# Fitting a nanobody to an SMI1/KNR4 family protein

A protein surface that mixes acidic and nonpolar groups poses a chemical problem: a binder has to cover the greasy patches without stripping water from charges it cannot pair. The site studied here, on an SMI1/KNR4 family protein from Flavobacteriaceae, is such a surface. It consists mostly of loops, where glutamate and aspartate lie among proline, isoleucine and aromatic side chains.

The target sequence, which may be one domain of the protein: MEHIRKIIFKLGQTELTKALKKKKDNNFDYKKYIISNNLKLSDEYIYLSNEYGYNQFNEDIVFKSLDKLPITGDDNLCPIGIIYGWGKGENSLQKNRKIFLDQIPENYFVFAEGLPGDQLCINQIDQKIYYWYHESLENEGLYLVANSLLDFFKSLHLNPNS

The starting nanobody (VHH): QVQLQESGGGLVQAGGSLRLSCAAAGRTFSLFVMGWFRQAPGKEREFVGTMLLKSGTTYYADSVKGRFIISRDNAKNTVYLQMNSLKPEDTAVYYCAAAEFNTFSARFMDYWGQGTQVTVSS

The predicted pose of the binder on its target:
């Protein structure tokens, strides 16, 4: 938990993250939602998702995926968009989970946007991070990005091509 | 308080080229990303491509990679979409969009233009 906070601060998102906390819906009972839907999320993720609400980066931030993604170039760097948070709006975790419920296997918990239509997910069985490519056929569109939430956040960096 | 205006749409033969322009007015210094979406009749609005204004980095949908190029005029608040090797399936209303933060989804864009029609005849 402390390491993920430090990584987010080092990326310069602290000021944007502070501004985005204003859009957090403090009235949403995320604990009830987790229990009611039998979600298997790590304590690290639950802490992160509750502390920051949704997050928008004010820098060109990329991650490097373990698997080659179909939409990346030779460096396999992919931008990250909004990290969803608990609440009611279009950027909420429960809204985006509902949107993709019948497209992404249920054990994958959607938590952030990739490139348009694509999603970043936590596999609730192994707690690893996957990229879902929305133009894939059936269950073939899930690519291993990182072996843990901590490893994923450690991989985030300023786009070297910016 | 940003206004976007597209121009440059029209009728073009398959294999041809067309350049769209999107002029931004107002508090344009607040913009982080500008890009293009399109909507064909009876279909949902689809991502075409974006430019991150700080770095100039561009991202494209697979269906247009290598054919479409997003650029901007450094002296103007204008972003362009150069469309080459046009196909009938590129026929759509093209929308300029912008956001004050990094996003790639239509649902999260802060500002939209009114759209310009592009028709590609076979």
């Amino acid at each position: 938990m402390e390491h993920i906070r430090k990584i987010i601060f080092k990326l310069g998102q602290t000021e944007l993250t502070k501004a985005l906390k204003k859009k957090k819906d403090n009235n949403f009972d995320y604990k009830k939602y987790i229990i009611s839907n039998n979600l298997k999320l790590s304590d690290e993720y639950i802490y992160l998702s509750n502390e920051y609400g949704y997050n928008q980066f004010n820098e060109d931030i990329v991650f490097k995926s373990l698997d080659k993604l179909p939409i990346t170039g030779d460096d396999n760097l992919c931008p990250i968009g909004i990290i969803y948070g608990w609440g009611k709006g279009e950027n909420s975790l429960q809204k985006n989970r509902k949107i993709f419920l019948d497209q992404i296997p249920e054990n994958y918990f959607v938590f952030a946007e990739g490139l348009p239509g694509d999603q970043l997910c936590i596999n609730q069985i192994d707690q690893k991070i996957y990229y879902w490519y929305h133009e894939s056929l059936e269950n073939e569109g899930l690519y291993l990005v990182a072996n843990s939430l901590l490893d994923f956040f450690k991989s985030l960096h300023l786009n070297p091509n910016s | 308080q940003v206004q976007l205006q597209e121009s440059g749409g029209g009728l073009v033969q398959a294999g041809g080229s067309l350049r769209l322009s999107c002029a931004a007015a107002g508090r344009t210094f607040s913009l982080f990303v500008m890009g293009w979406f399109r909507q064909a009749p009876g279909k949902e609005r689809e991502f075409v491509g974006t430019m991150l204004l700080k770095s100039g980095t561009t991202y494209y949908a697979d269906s247009v990679k290598g054919r479409f190029i997003i650029s901007r005029d450094n002296a103007k608040n204008t972003v362009y979409l150069q469309m080459n090797s046009l196909k009938p399936e590129d026929t759509a209303v093209y929308y300029c969009a912008a956001a004050e933060f990094n996003t790639f989804s239509a649902r999260f864009m802060d500002y939209w233009g009114q759209g310009t029609q592009v028709t590609v005849s076979s």

Residues are numbered sequentially along each chain, not by an antibody convention. All structures and changes in binding here are computed, not measured. Each step makes one or more substitutions in the current lead, the best design so far, and is judged against it.

## Step 1: F to P at position 108

The binder's F108, in the CDR3 loop, rests against target residues I82, Y84, E90, N91 and E113. Replacing it with proline gives a large predicted loss, and the starting design remains the lead.

The variant cannot be placed reliably on the target. Proline removes a broad aromatic face and constrains the backbone, and either effect could be responsible.

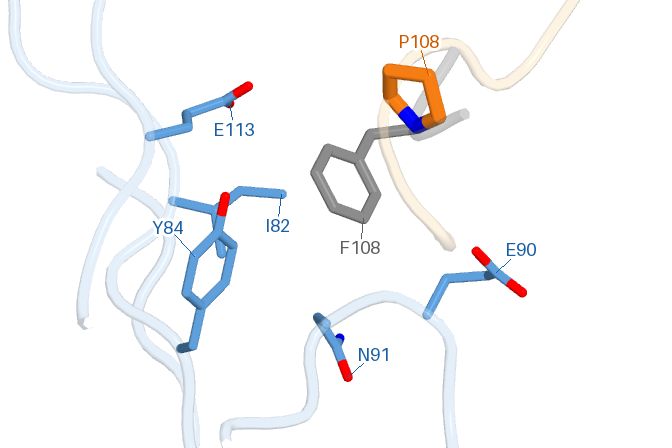
F to P at position 108, overlaid on the earlier pose, with the old side chain gray, the new one orange, and target residues including I82, Y84 and E113 blue. Throughout, dashed lines are the polar contacts of just the one model drawn; the text goes by what most predictions agree on, which may be fewer bonds.

## Step 2: T to A at position 103

T103, also in CDR3, forms a hydrogen bond with the target's E113. With alanine in its place, predicted binding is stronger, and this variant becomes the current lead.

A103 only grazes E113, but the neighboring binder residue N102 now lies against the target's F57. The threonine's hydrogen bond appears dispensable, perhaps because a smaller side chain lets the loop settle more comfortably.

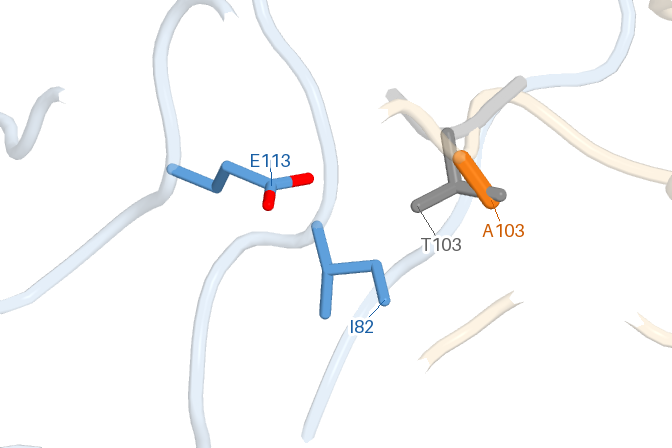
T to A at position 103, beside target residues I82 and E113.

## Step 3: F to R at position 104

The ring of F104 in CDR3 covers the target's P79, G81 and P116. Arginine here is predicted to destabilize the complex greatly and is not kept.

No dependable binding geometry emerges. Proline and glycine offer surfaces that suit a flat ring, and they probably do little to repay the cost of burying a charge.

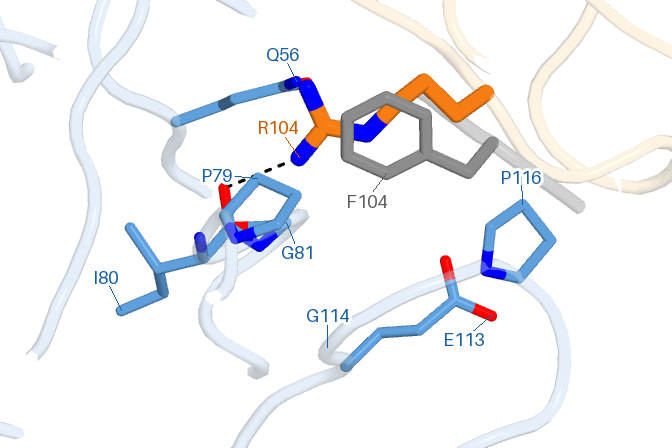
F to R at position 104, with target residues including P79, G81 and P116.

## Step 4: F to D at position 101

F101 in CDR3 leans on the target's Q56 and I82. Aspartate is predicted to be harmless but brings no clear gain, so the lead is unchanged.

D101 makes only glancing contact with target residues Y54, Q56 and I82. The binder's N102 loses its contacts with the target's F57 and I80 but gains a backbone hydrogen bond to Q56, while the binder's A103 settles against I82. These shifts may offset one another, and the ring at 101 seems unnecessary.

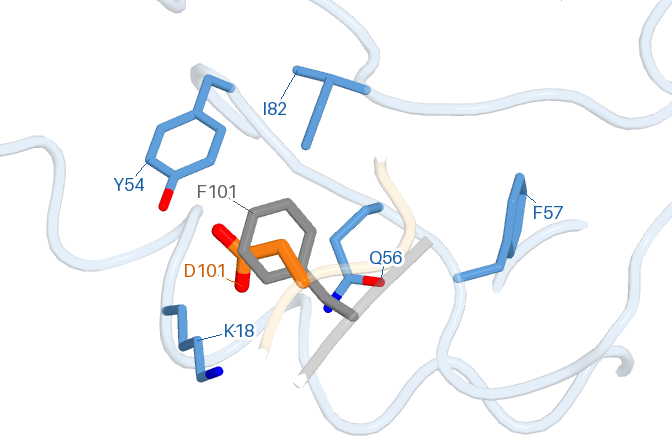
F to D at position 101, near target residues Y54, Q56 and I82.

## Step 5: S to R at position 55, T to N at position 57, F to R at position 108

In CDR2, S55 and T57 both hydrogen-bond to the target's D60, and S55 also touches its S162. In CDR3, F108 contacts target residues I82, E90, N91 and E113. The combination comes out behind in the prediction and is set aside.

R55 forms a salt bridge with the target's E59, and N57 keeps the bond to D60. R108 pairs with E113 and hydrogen-bonds to the target's N91, N96 and E90 backbone. New polar contacts do not guarantee a gain, since they must repay the loss of bound water, but no single substitution can be blamed here.

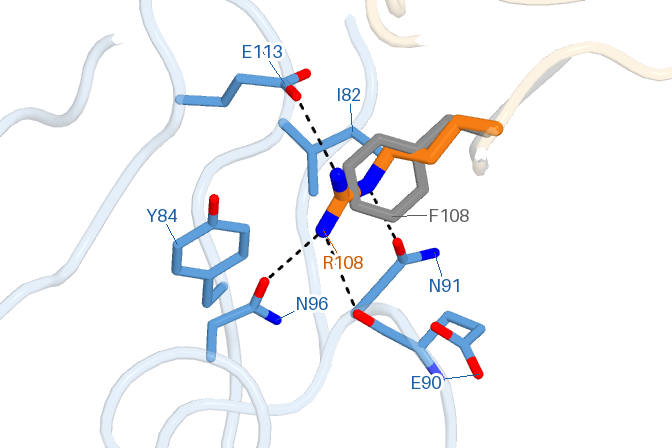
F to R at position 108, among target residues including E90, N91, N96 and E113.

## Step 6: F to I at position 32, F to K at position 101, N to Q at position 102

F32 in CDR1 touches the target's N58 and E59, and F101 touches its Q56 and I82. N102 lies on the target's F57, pairs with it backbone to backbone, and hydrogen-bonds to the backbone of I80. Together the substitutions give a predicted gain, and all three enter the current lead.

I32 still meets N58, and K101 still meets Q56 and I82. Q102 preserves the asparagine's contacts while also reaching the target's D60 and hydrogen-bonding to its I61 backbone. The binder's A103 and F104 gain packing, although its K65 loses a bond to the target's I71 backbone. Glutamine's extra length is a plausible contributor, but its effect is not isolated.

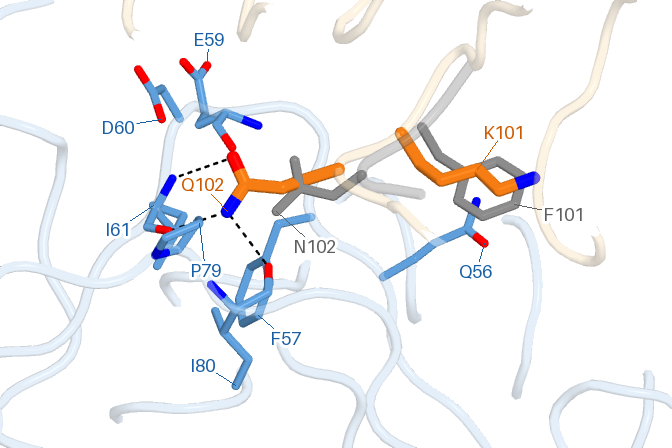
N to Q at position 102 and F to K at position 101, with target residues including Q56, F57, D60, I61 and I80.

## Step 7: Y to R at position 59

Y59 in CDR2 sits against the target's P79 and L115. Predicted binding is much weaker with arginine, so tyrosine stays.

The modelled variant finds no convincing position on the target. Although the wider site is acidic, this patch is nonpolar and probably accommodates a ring better than a flexible, charged chain.

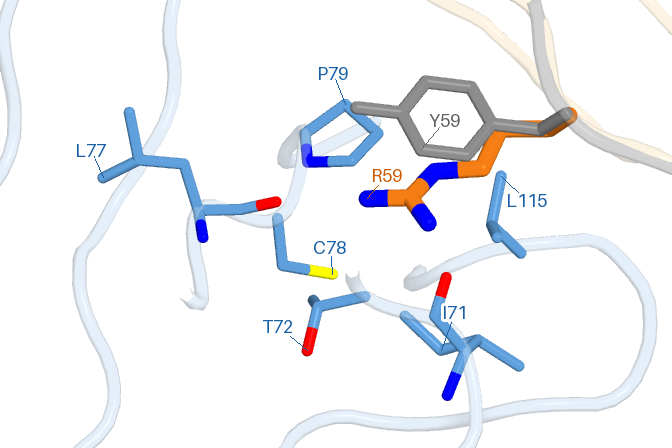
Y to R at position 59, superimposed on the earlier pose near target residues L77, P79 and L115.

## Step 8: L to G at position 52, Q to R at position 102, F to Y at position 108

L52 in CDR2 touches the target's D60, Q102 bonds to the target backbone at F57, I61 and I80, and F108 covers the patch around I82 and Y84. This set is predicted to be very harmful and is dropped.

The resulting complex is too uncertain for its contacts to be read. Glycine removes packing, arginine changes length and charge, and tyrosine adds a hydroxyl that needs room. Any of these might matter.

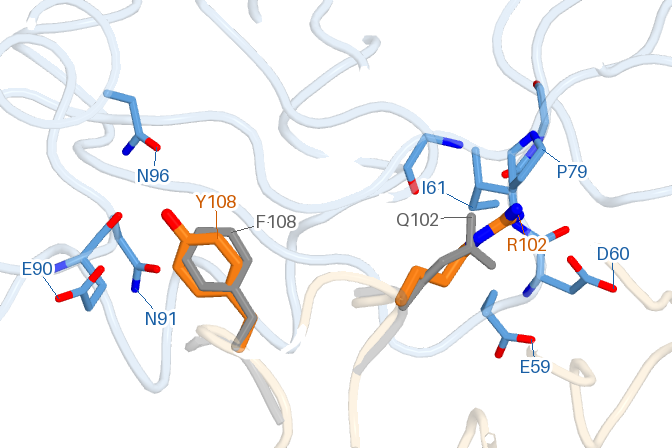
Q to R at position 102 and F to Y at position 108, overlaid on the earlier pose with target residues including D60, I61, I80, E90 and N91.

## Step 9: S to Y at position 55, K to S at position 101, F to T at position 104

S55 contacts the target's D60 and S162, and K101 its Q56 and I82. F104 now spans target residues P79, G81, E113, L115 and P116. The variant falls far behind in the prediction, leaving the lead as it is.

It has no trustworthy bound arrangement. Given step 3, losing the F104 ring is a reasonable suspect, though the other substitutions may contribute.

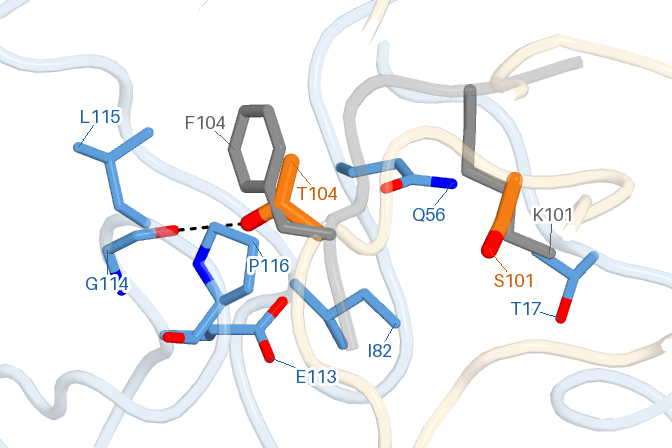
F to T at position 104 and K to S at position 101, with target residues including Q56, I82, L115 and P116.

## Step 10: M to L at position 109

M109 in CDR3 makes no lasting contact with the target. Leucine is predicted to stabilize the complex and is carried forward in the current lead.

L109 makes no lasting contact either, so the contacts do not explain the gain. An effect on the shape of the loop next to the binder's F108 is possible.

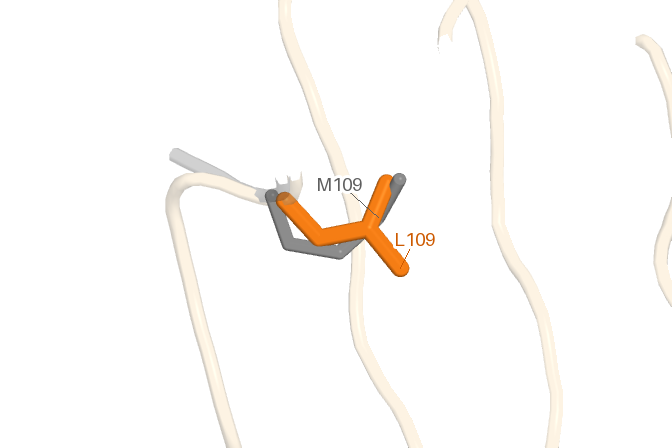
M to L at position 109, with no target residue near enough to show.

## Step 11: Q to Y at position 102

Q102 lies against the target's F57 and D60 and hydrogen-bonds to its backbone at F57, I61 and I80. Tyrosine brings a large predicted loss, and glutamine is retained.

Y102 lacks those bonds, instead making a backbone hydrogen bond to the target's Q56 and lying along N58, E59 and D60. Elsewhere, the binder's I32 and D62 lose contacts while its F37 and S105 gain others. The bulky ring probably cannot fit where the slim amide does, and so shifts the interface.

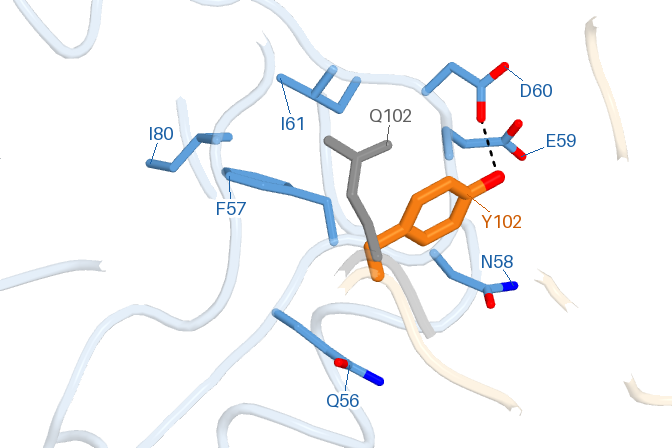
Q to Y at position 102, beside target residues Q56 through I61 and I80.

## Step 12: F to S at position 29

F29 in CDR1 has no persistent partner on the target. Predicted binding is essentially unchanged with serine, and the lead keeps phenylalanine.

S29 also lacks a steady partner, which may be why so large a change in size matters so little.

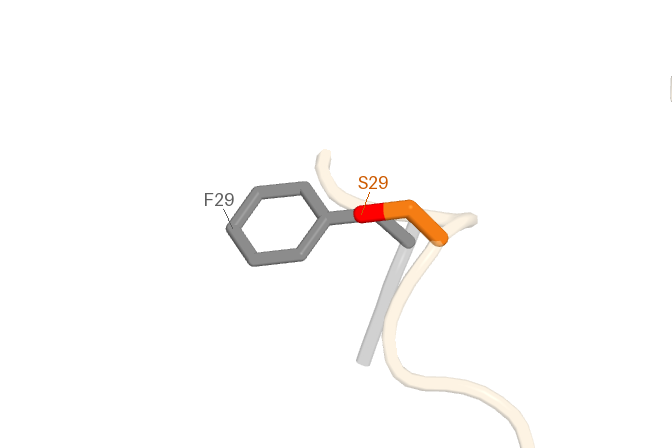
F to S at position 29, with no target residue within drawing range.

## Step 13: F to A at position 104

F104 covers the target's P79, G81, E113, L115 and P116, and its backbone hydrogen-bonds to E113. With alanine, predicted binding is far weaker, so the substitution is discarded.

No reliable complex is obtained. Alanine adds neither charge nor bulk, which suggests that the missing ring is itself enough to explain the losses seen whenever this position changes.

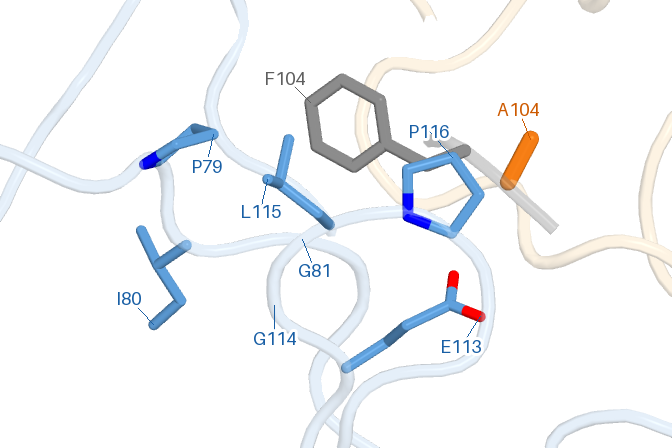
F to A at position 104, facing target residues including P79, G81, L115 and P116.

## Step 14: F to V at position 108

F108 lies across the target's I82, Y84, E90, N91 and E113. Valine is predicted to be highly harmful and is not adopted.

The variant's placement is uncertain. Valine is nonpolar but short and branched, so it probably cannot span this patch. Greasiness alone appears insufficient.

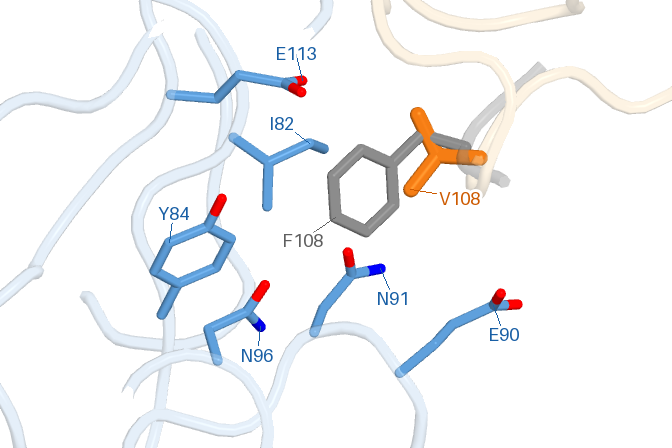
F to V at position 108, with target residues including I82, Y84, E90 and E113.

## Step 15: Y to I at position 59

Y59 rests on the nonpolar side chains of the target's P79 and L115. Isoleucine comes out far behind in the prediction, and the current lead stands.

There is no well-defined interface to inspect. Because isoleucine is uncharged, the loss with arginine probably involves shape as well as charge.

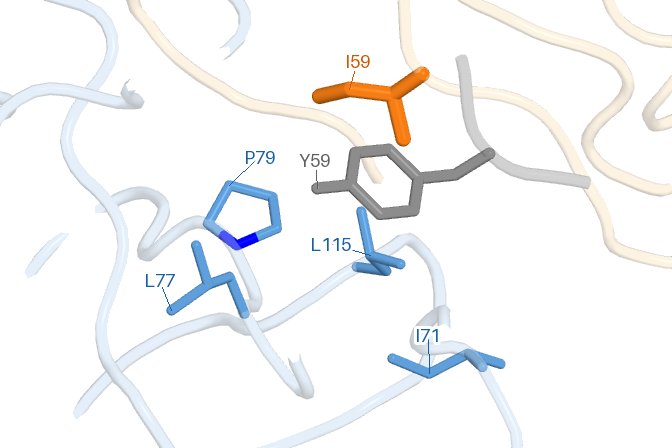
Y to I at position 59, near target residues I71, L77, P79 and L115.

## Step 16: Y to M at position 59

Here methionine, which is longer and more flexible than isoleucine, replaces the tyrosine that touches the target's P79 and L115. The result is a large predicted loss, and Y59 remains.

Again the binder cannot be positioned with confidence. The results with arginine, isoleucine and methionine together point to a need for a rigid, flat ring, though they do not test the hydroxyl separately.

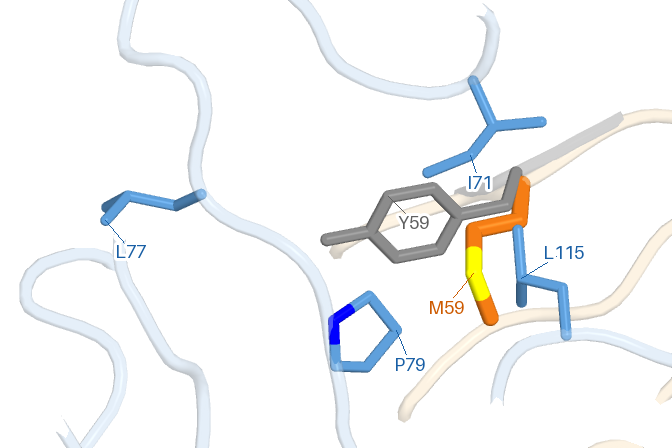
Y to M at position 59, placed on the earlier pose with target residues I71, L77, P79 and L115.

## Step 17: F to W at position 108

Tryptophan replaces the F108 ring that contacts the target's I82, Y84, E90, N91 and E113. Predicted binding is about the same, so the lead keeps phenylalanine.

W108 rests on I82, E90 and N91 and hydrogen-bonds to E113. The binder's F104 and S105 lose their backbone bonds to that glutamate, while its D62 gains a backbone bond to the target's E135. A broad aromatic face seems to preserve most of the packing, with the other changes roughly cancelling.

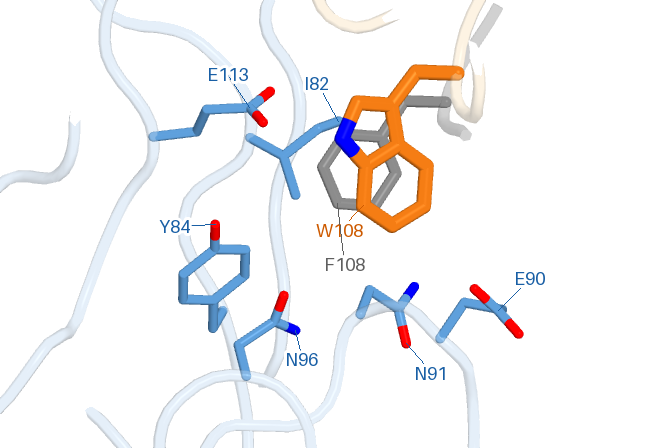
F to W at position 108, among target residues including I82, E90, N91 and E113.

## The best design and what this target wants

The best design is the lead from step 10, whose predicted binding is much stronger than that of the starting nanobody. It carries F to I at position 32, F to K at position 101, N to Q at position 102, T to A at position 103 and M to L at position 109.

Its sequence: QVQLQESGGGLVQAGGSLRLSCAAAGRTFSLIVMGWFRQAPGKEREFVGTMLLKSGTTYYADSVKGRFIISRDNAKNTVYLQMNSLKPEDTAVYYCAAAEKQAFSARFLDYWGQGTQVTVSS

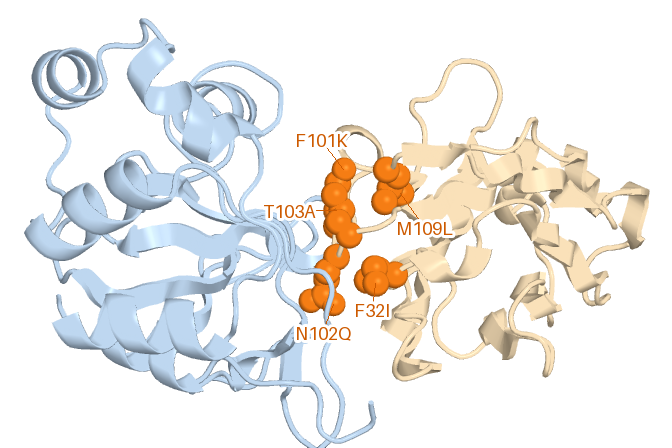
The final complex, with the target pale blue, the binder pale orange, and side chains that differ from the start as orange spheres.

The predictions favor aromatic rings at binder positions 59, 104 and 108. Y59 and F104 cover the target's surface around P79, L115 and P116, and every replacement tried brings a large predicted loss. Position 108, over the target's I82, E90 and N91, accepts phenylalanine or tryptophan, but not valine or proline.

Alongside these rings, the favored design has a slim amide at 102 that reaches the target's backbone, and a small side chain at 103. Leucine is favored over methionine at 109 for reasons the contacts do not reveal, while positions 29 and 101 appear tolerant. Polar contacts complete the modelled interface: the binder's K54, S55, S105 and R107 meet the target's E59, D60, E113 and E90, respectively, although none is tested alone.

The predictions argue against shrinking the key rings, putting a bulky ring at 102, or trading an aromatic contact for arginine simply because the target is acidic.